User: The target is a zinc finger DksA/TraR C4-type domain-containing protein from Catellatospora.

Target sequence: MNAEGETMTPETDAVDLTDLGRMLRQRHDDTAEQLRGLREQTGSVLAGESGSGDAADVGTLAVESSEQAALAAALAEQLARLRAAVARLDAGTFGVCERCGKQVPPVRLQVMPWVTHCVPCQSAAEKRR

Starting binder: SPEERALRIVKEAAKIPNIEEALRILRRELRKMGPALDPDFTAGLFELFIYEAPRARREAARQ

Modelled complex:
């Protein structure tokens, strides 16, 4: 009985552009679902159709709604950046610096998939701002 | 690589149930690595932590 390929833990630095694209889409999809779920929860509470039981305290609902709105705004902002990164992935320009053409390091793309420049080129662009 | 180490630190910190302690550890370790990490990458690590922490908390609750 031989299991080809280990279960969940690939070998060291097995992350290539295909894997990065898959991780990016996963993060995008997860973030979109988190935002959708948060909006449904907030919308259900306001409409009184939640089924999660009644938080009978109006003051408690107002505070929770305010914090959830702030979280939803942060998720929406991050989702917009992730969506732009997915568009670059679809266009074939993901992971390549727009100025110099060098590949952005894979670990950097894992953390910040929306970057469009390598570090030196990003520093030069920020001088303008 | 320092960036790979920083990523591991974020993933391990996301597993800590106490969020305040996790943030304290994350700040301390990233401060030690400050010269090796640019500010944009550091901000990205915190954003990744925010994404990872709810997932880790959910997985811990399964246990």
């Amino acid at each position: 009985m031989n299991a080809e390929g280990e279960t969940m833990t690939p070998e060291t630095d097995a992350v290539d552009l295909t894997d990065l694209g898959r991780m990016l889409r996963q993060r995008h999809d997860d973030t979109a679902e988190q935002l959708r779920g948060l909006r449904e929860q907030t919308g259900s509470v306001l409409a009184g159709e939640s089924g999660s039981g009644d938080a009978a305290d109006v003051g408690t609902l107002a505070v929770e709604s305010s914090e959830q709105a702030a979280l939803a705004a942060a998720l929406a902002e991050q989702l917009a950046r992730l969506r732009a990164a997915v568009a670059r992935l679809d266009a074939g320009t993901f992971g390549v610096c727009e100025r110099c053409g060098k590949q952005v390091p894979p670990v950097r793309l894992q953390v910040m998939p929306w970057v469009t420049h390598c570090v030196p080129c990003q520093s030069a662009a920020e001088k303008r701002r | 690589s320092p960036e790979e180490r920083a990523l591991r630190i974020v993933k391990e910190a996301a597993k800590i149930p106490n969020i305040e302690e996790a943030l304290r550890i994350l700040r301390r370790e990233l401060r030690k690595m400050g010269p090796a990490l640019d500010p944009d990458f550091t901000a990205g690590l915190f954003e990744l932590f925010i994404y990872e922490a709810p997932r880790a908390r959910r997985e811990a609750a399964r246990q």

Reply: Every structure and binding outcome here comes from computation, and none from measurement.

User: What do the binder mutations G44D and E47A do?

Reply: In helix 3, G44 grazes target V111 and M112, and E47 forms a salt bridge with target R81. The pair is predicted to destabilize the complex greatly and is dropped. No reliable binding pose emerges. Aspartate may crowd a nonpolar patch with charge while alanine forfeits the bridge, but the effects cannot be separated.

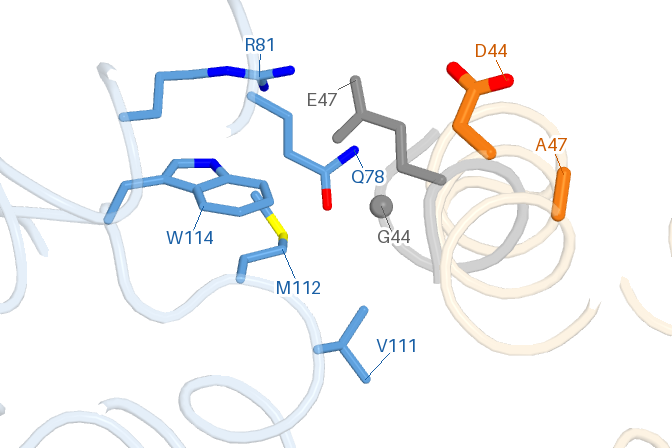
G44D and E47A overlaid on the earlier pose near target R81, V111 and M112, with old side chains gray, new ones orange and target residues blue. The close-ups each come from a single predicted structure, whose polar contacts are dashed; the text counts only contacts that most of the models share.

User: What about L45V?

Reply: L45, in helix 3, rests against target V111. Predicted affinity is essentially unchanged, so leucine stays. The shorter valine hardly reaches V111, suggesting that this contact tolerates some loosening.

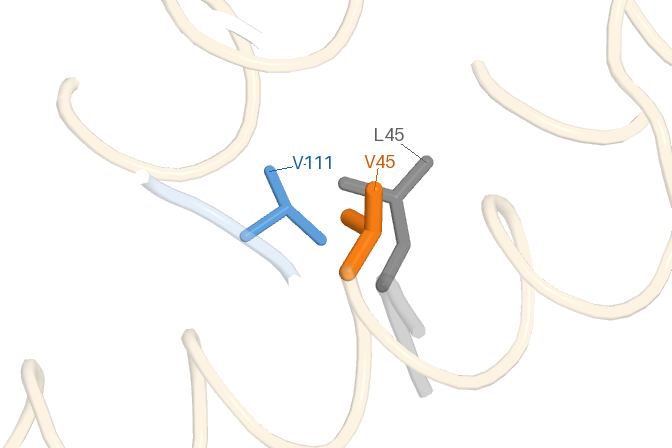
L45V beside target V111.

User: And F41Y with G44E?

Reply: F41, in helix 3, nestles against target R108, V111 and M112, and G44 skims the last two. This variant is far inferior by the score and is discarded. It has no dependable pose, perhaps because the added hydroxyl, the carboxylate or both are costly to bury there.

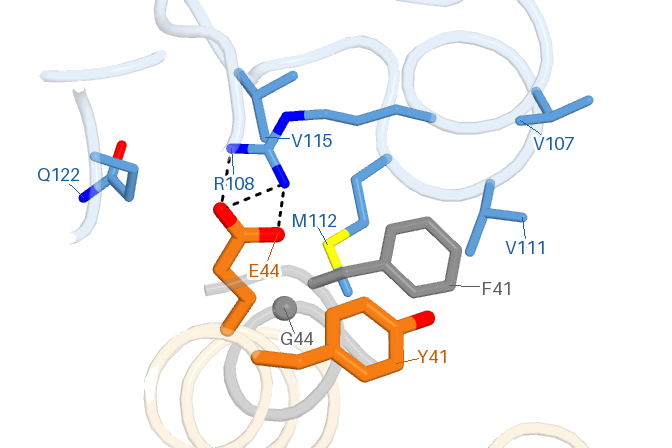
F41Y and G44E near target R108, V111 and M112.

User: How do E4N and E47P fare?

Reply: E4, in helix 1, leans on target V107, and E47 pairs with target R81. The score is about level, and neither mutation is kept. N4 still meets V107, while P47 trades the bridge for contact with target Q78, so that bridge seems dispensable.

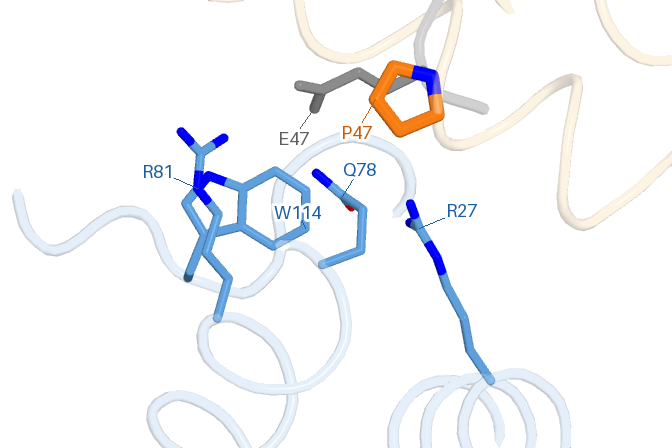
E47P near target Q78 and R81.

User: What happens with E4A and K11L?

Reply: In helix 1, E4 touches target V107, while K11 has no lasting target contact. The variant is predicted to bind more tightly and becomes the best design so far. A4 only brushes target D13 and V107, and L11 stays off the interface, so contacts do not explain the gain. Both new residues favor helices and might steady the binder.

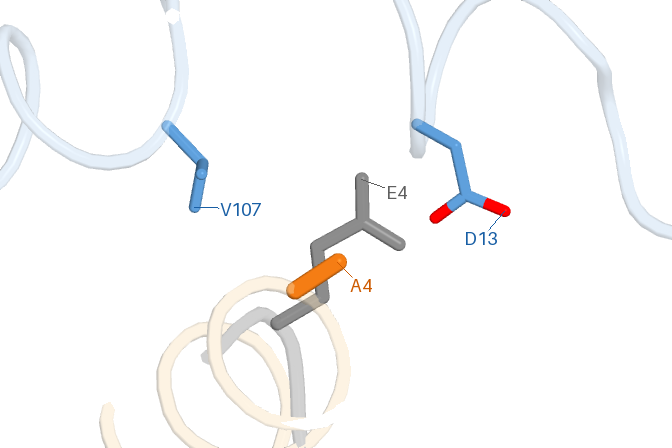
E4A near target D13 and V107.

User: What if L11V and F41Q are added?

Reply: L11 makes no regular target contact, whereas F41 lies against target R108, V111 and M112. The mutations are expected to reduce affinity sharply and are left behind. No convincing pose is found. Replacing a nonpolar ring with a polar amide is the likelier cause, though valine could also weaken helix 1.

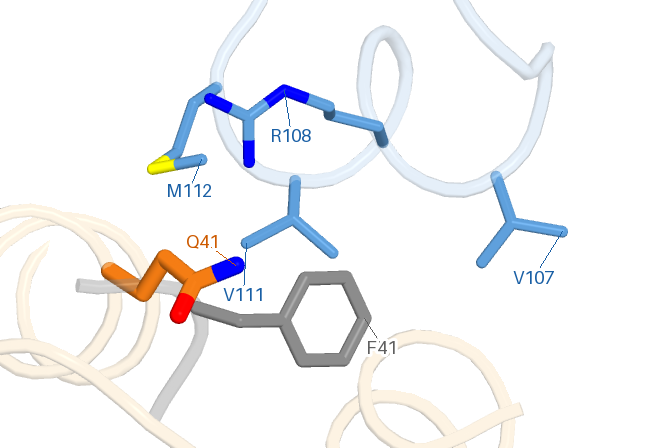
F41Q near target R108, V111 and M112.

User: How about A13L with I50A?

Reply: Neither A13 in helix 1 nor I50 in helix 3 consistently touches the target. Together the mutations are predicted to stabilize the complex, and both carry forward. The new residues also lack steady target contacts, so any explanation, such as adjusted packing within the binder, is tentative.

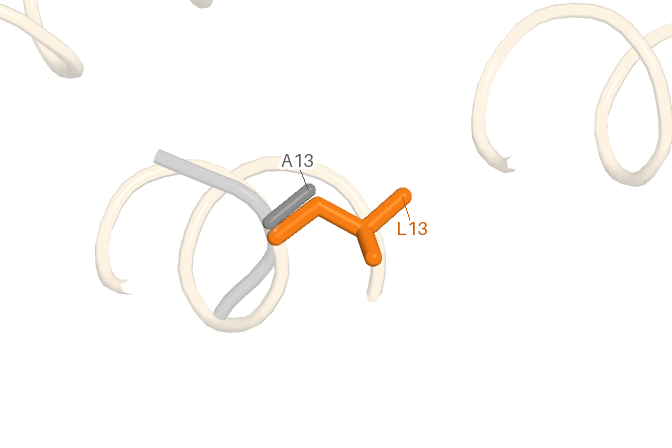
A13L, with no target residue close enough to draw.

User: What does F41K do alone?

Reply: F41 covers target R108, V111 and M112. With lysine, the binder is predicted to bind far more weakly, so phenylalanine stays. The binder cannot be placed reliably. This mutation isolates position 41: lysine probably loses the ring's hydrophobic packing and brings positive charge close to R108.

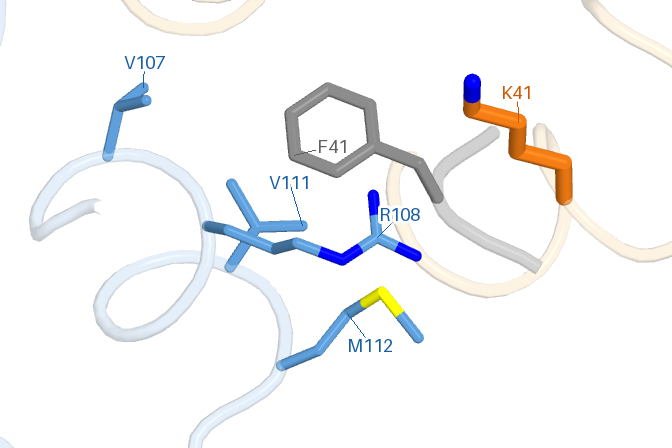
F41K overlaid on the earlier pose near target R108, V111 and M112.

User: And N18S with T42V?

Reply: N18, in a loop, and T42, in helix 3, have no persistent target partners. Expected affinity hardly moves, and neither mutation is retained. Serine and valine gain no partners either, consistent with positions outside the interface.

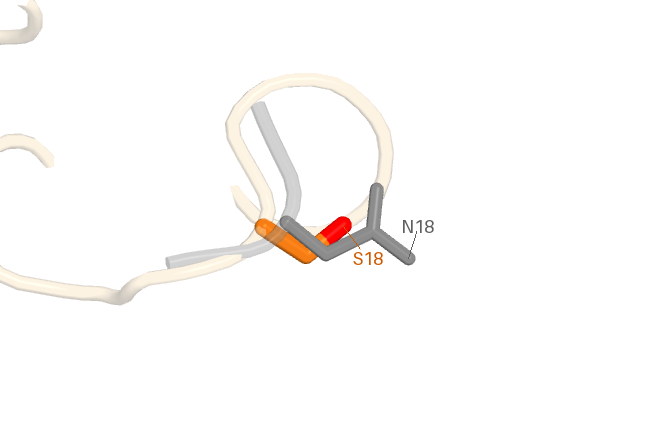
N18S, with no target residue near enough to show.

User: What comes of A4V and G44L?

Reply: A4 lightly touches target V107, as G44 does target V111 and M112. The pair is predicted to destabilize the complex severely and is set aside. No trustworthy pose remains. Leucine, like aspartate and glutamate, may simply not fit where glycine sits, although each of those replacements comes with a second mutation.

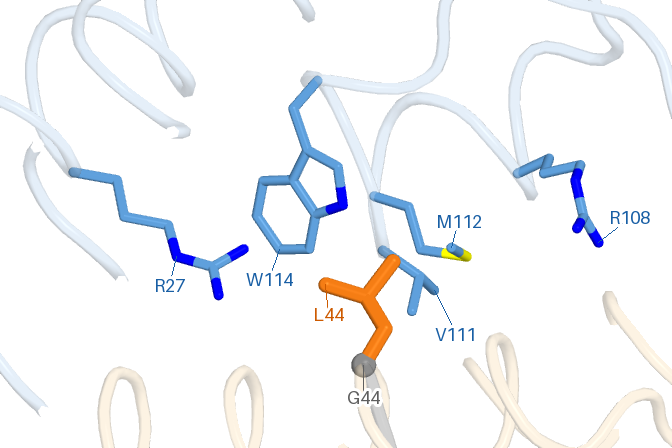
G44L overlaid on the earlier pose near target V111, M112 and W114.

User: How do L45M and E47G compare?

Reply: L45 meets target V111, and E47 bridges to target R81. By the score, the variant is far inferior to the best design so far, which stands. M45 still meets V111, but G47 only grazes target R27 and Q78, and the binder shifts. Its E20, L48 and Y51 gain contacts with target E67, R27 and Q34, respectively, while its R55 loses a salt bridge to target D30. Since the P47 variant tolerates losing the R81 bridge, glycine's flexibility or methionine's shape is a more plausible cause.

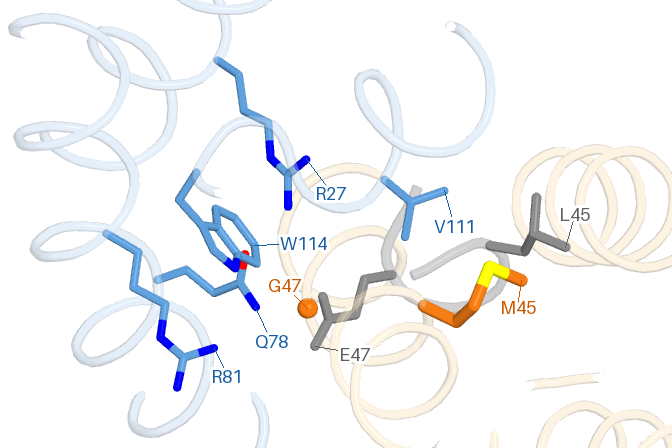
L45M and E47G near target R27, Q78, R81 and V111.

User: What about E47M with Y51W?

Reply: E47 pairs with target R81. Y51, a helical turn along, lies against target R27 and D30 and hydrogen-bonds to D30. The variant is predicted to bind more weakly and is not kept. M47 meets target W114 instead of R81, and W51 preserves tyrosine's contacts while adding target Q26. These contacts do not clearly explain the decline.

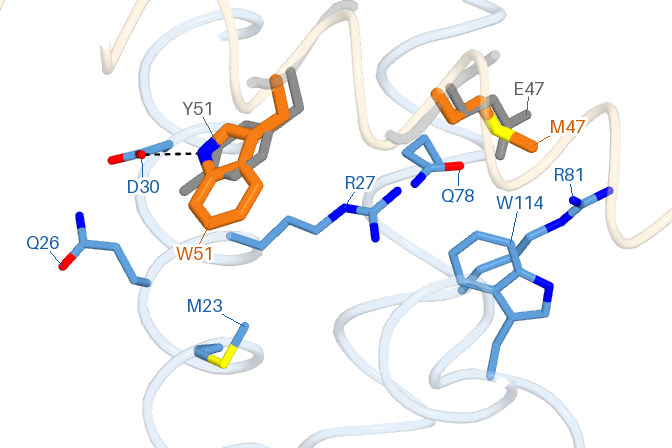
E47M and Y51W near target Q26, R27, D30, R81 and W114.

User: What does P54W do?

Reply: P54, in helix 3, has no stable target contact. The mutation is expected to enhance affinity and joins the best design so far. W54 lies across target D30, E33 and Q34. Binder R58 takes over from R55 in bridging to D30 and also presses on E33, while binder F41 gains target V107. The broad ring probably supplies extra packing, and removing proline may also regularize the helix.

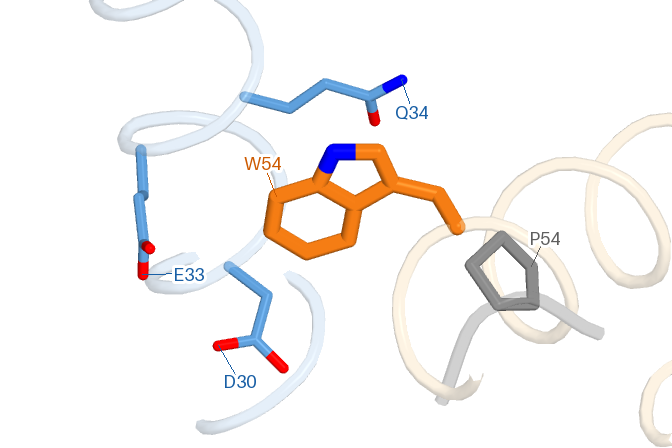
P54W beside target D30, E33 and Q34.

User: And R62E?

Reply: R62, near the end of helix 3, forms a salt bridge with target E33. Predicted binding is about the same, and arginine stays. E62 has no steady partner, and binder R58 loses its packing against E33. A bridge at an exposed helix end may be worth little.

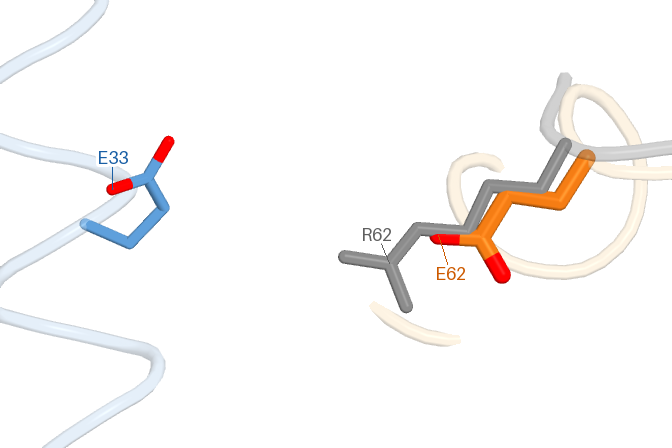
R62E near target E33.

User: How do F41M and R58N fare?

Reply: F41 contacts target V107, R108, V111 and M112, and R58, in helix 3, bridges to target D30 and E33. The pair is expected to reduce affinity and is dropped. M41 keeps all its partners except V107, while N58 loses both bridges. Either loss could account for the result.

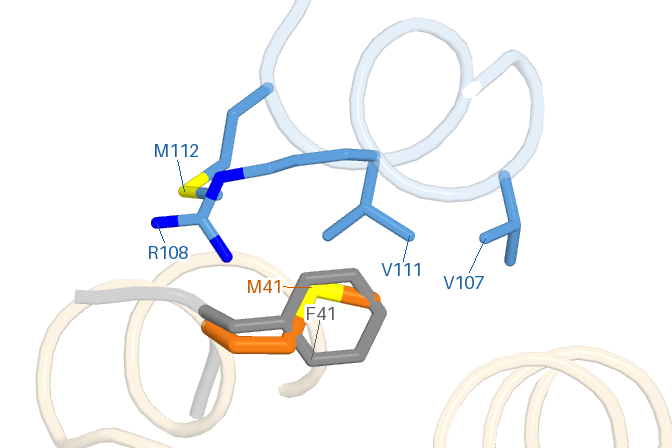
F41M near target V107, R108, V111 and M112.

User: What happens with D40P and W54P?

Reply: D40, early in helix 3, sits near the like-charged target E126, and W54 covers target D30, E33 and Q34. This variant is predicted to bind much more weakly and is discarded. P40 just brushes target M112, and P54 has no steady contact. Binder F41 loses target V107, and binder R58 loses its D30 bridge and E33 packing. Undoing the tryptophan likely explains part of the drop, and proline at 40 may add to it despite removing a repulsion.

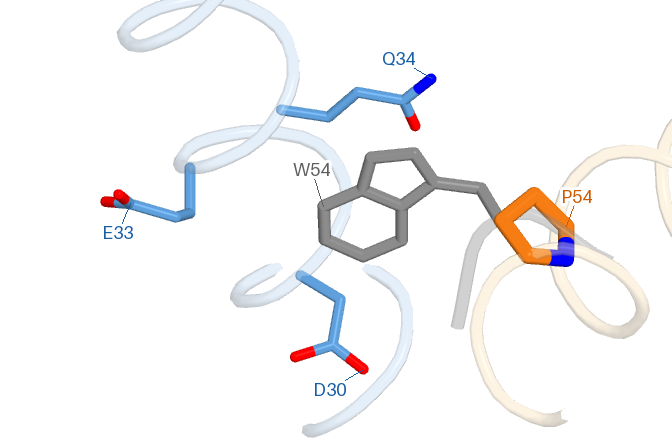
W54P near target D30, E33 and Q34.

User: What about R58H?

Reply: R58 forms salt bridges with target D30 and E33 and lies along E33. The mutation is predicted to destabilize the complex, so arginine remains. H58 scarcely reaches E33, and binder W54 loses its contact with that residue. Histidine, shorter and mostly neutral, probably cannot span the two acids.

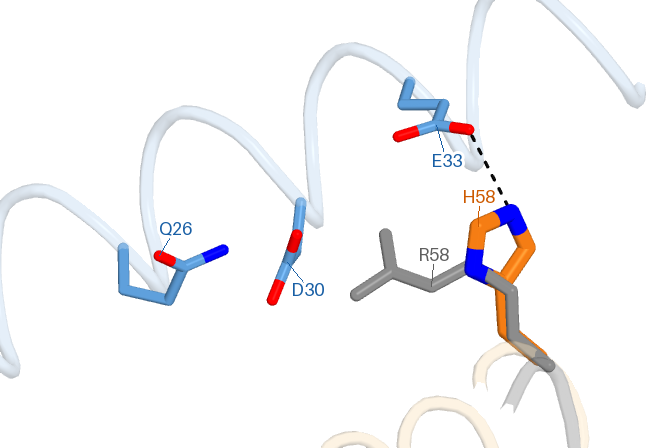
R58H near target Q26, D30 and E33.

User: Which design is best overall, and what does this target want from a binder?

Reply: The best carries E4A, K11L, A13L, I50A and P54W. It is far superior to the start by the score, with a confidently predicted interface.

Final binder: SPEARALRIVLELAKIPNIEEALRILRRELRKMGPALDPDFTAGLFELFAYEAWRARREAARQ

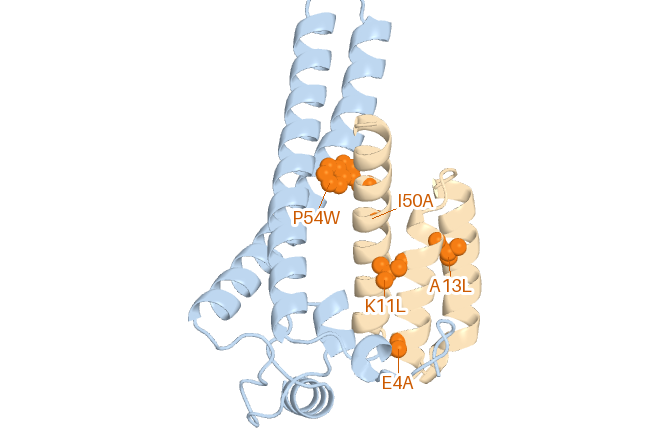
The whole final complex, with the target pale blue, the binder pale orange and side chains that differ from the start as orange spheres.

The predictions favor a binder whose helix 3 spans two target patches. At target V107, R108, V111 and M112, they favor a nonpolar ring at binder position 41 and, apparently, tiny glycine at 44. Binder L7, L45 and L48 add hydrophobic packing, with valine tolerated at 45, and binder D38 pairs with R108.

At target R27, D30, E33 and Q34, they favor a broad aromatic side chain at binder position 54 and a long, positive one at 58, alongside the packing and hydrogen bond of binder Y51. The salt bridges from binder E47 and R62 appear less important, and mutations away from the interface can help.

The predictions argue against lysine at 41, proline at 54 and histidine at 58. With less certainty, because the mutations come in pairs, they also disfavor other polar groups at 41, larger residues at 44, and the combinations L45M with E47G and E47M with Y51W.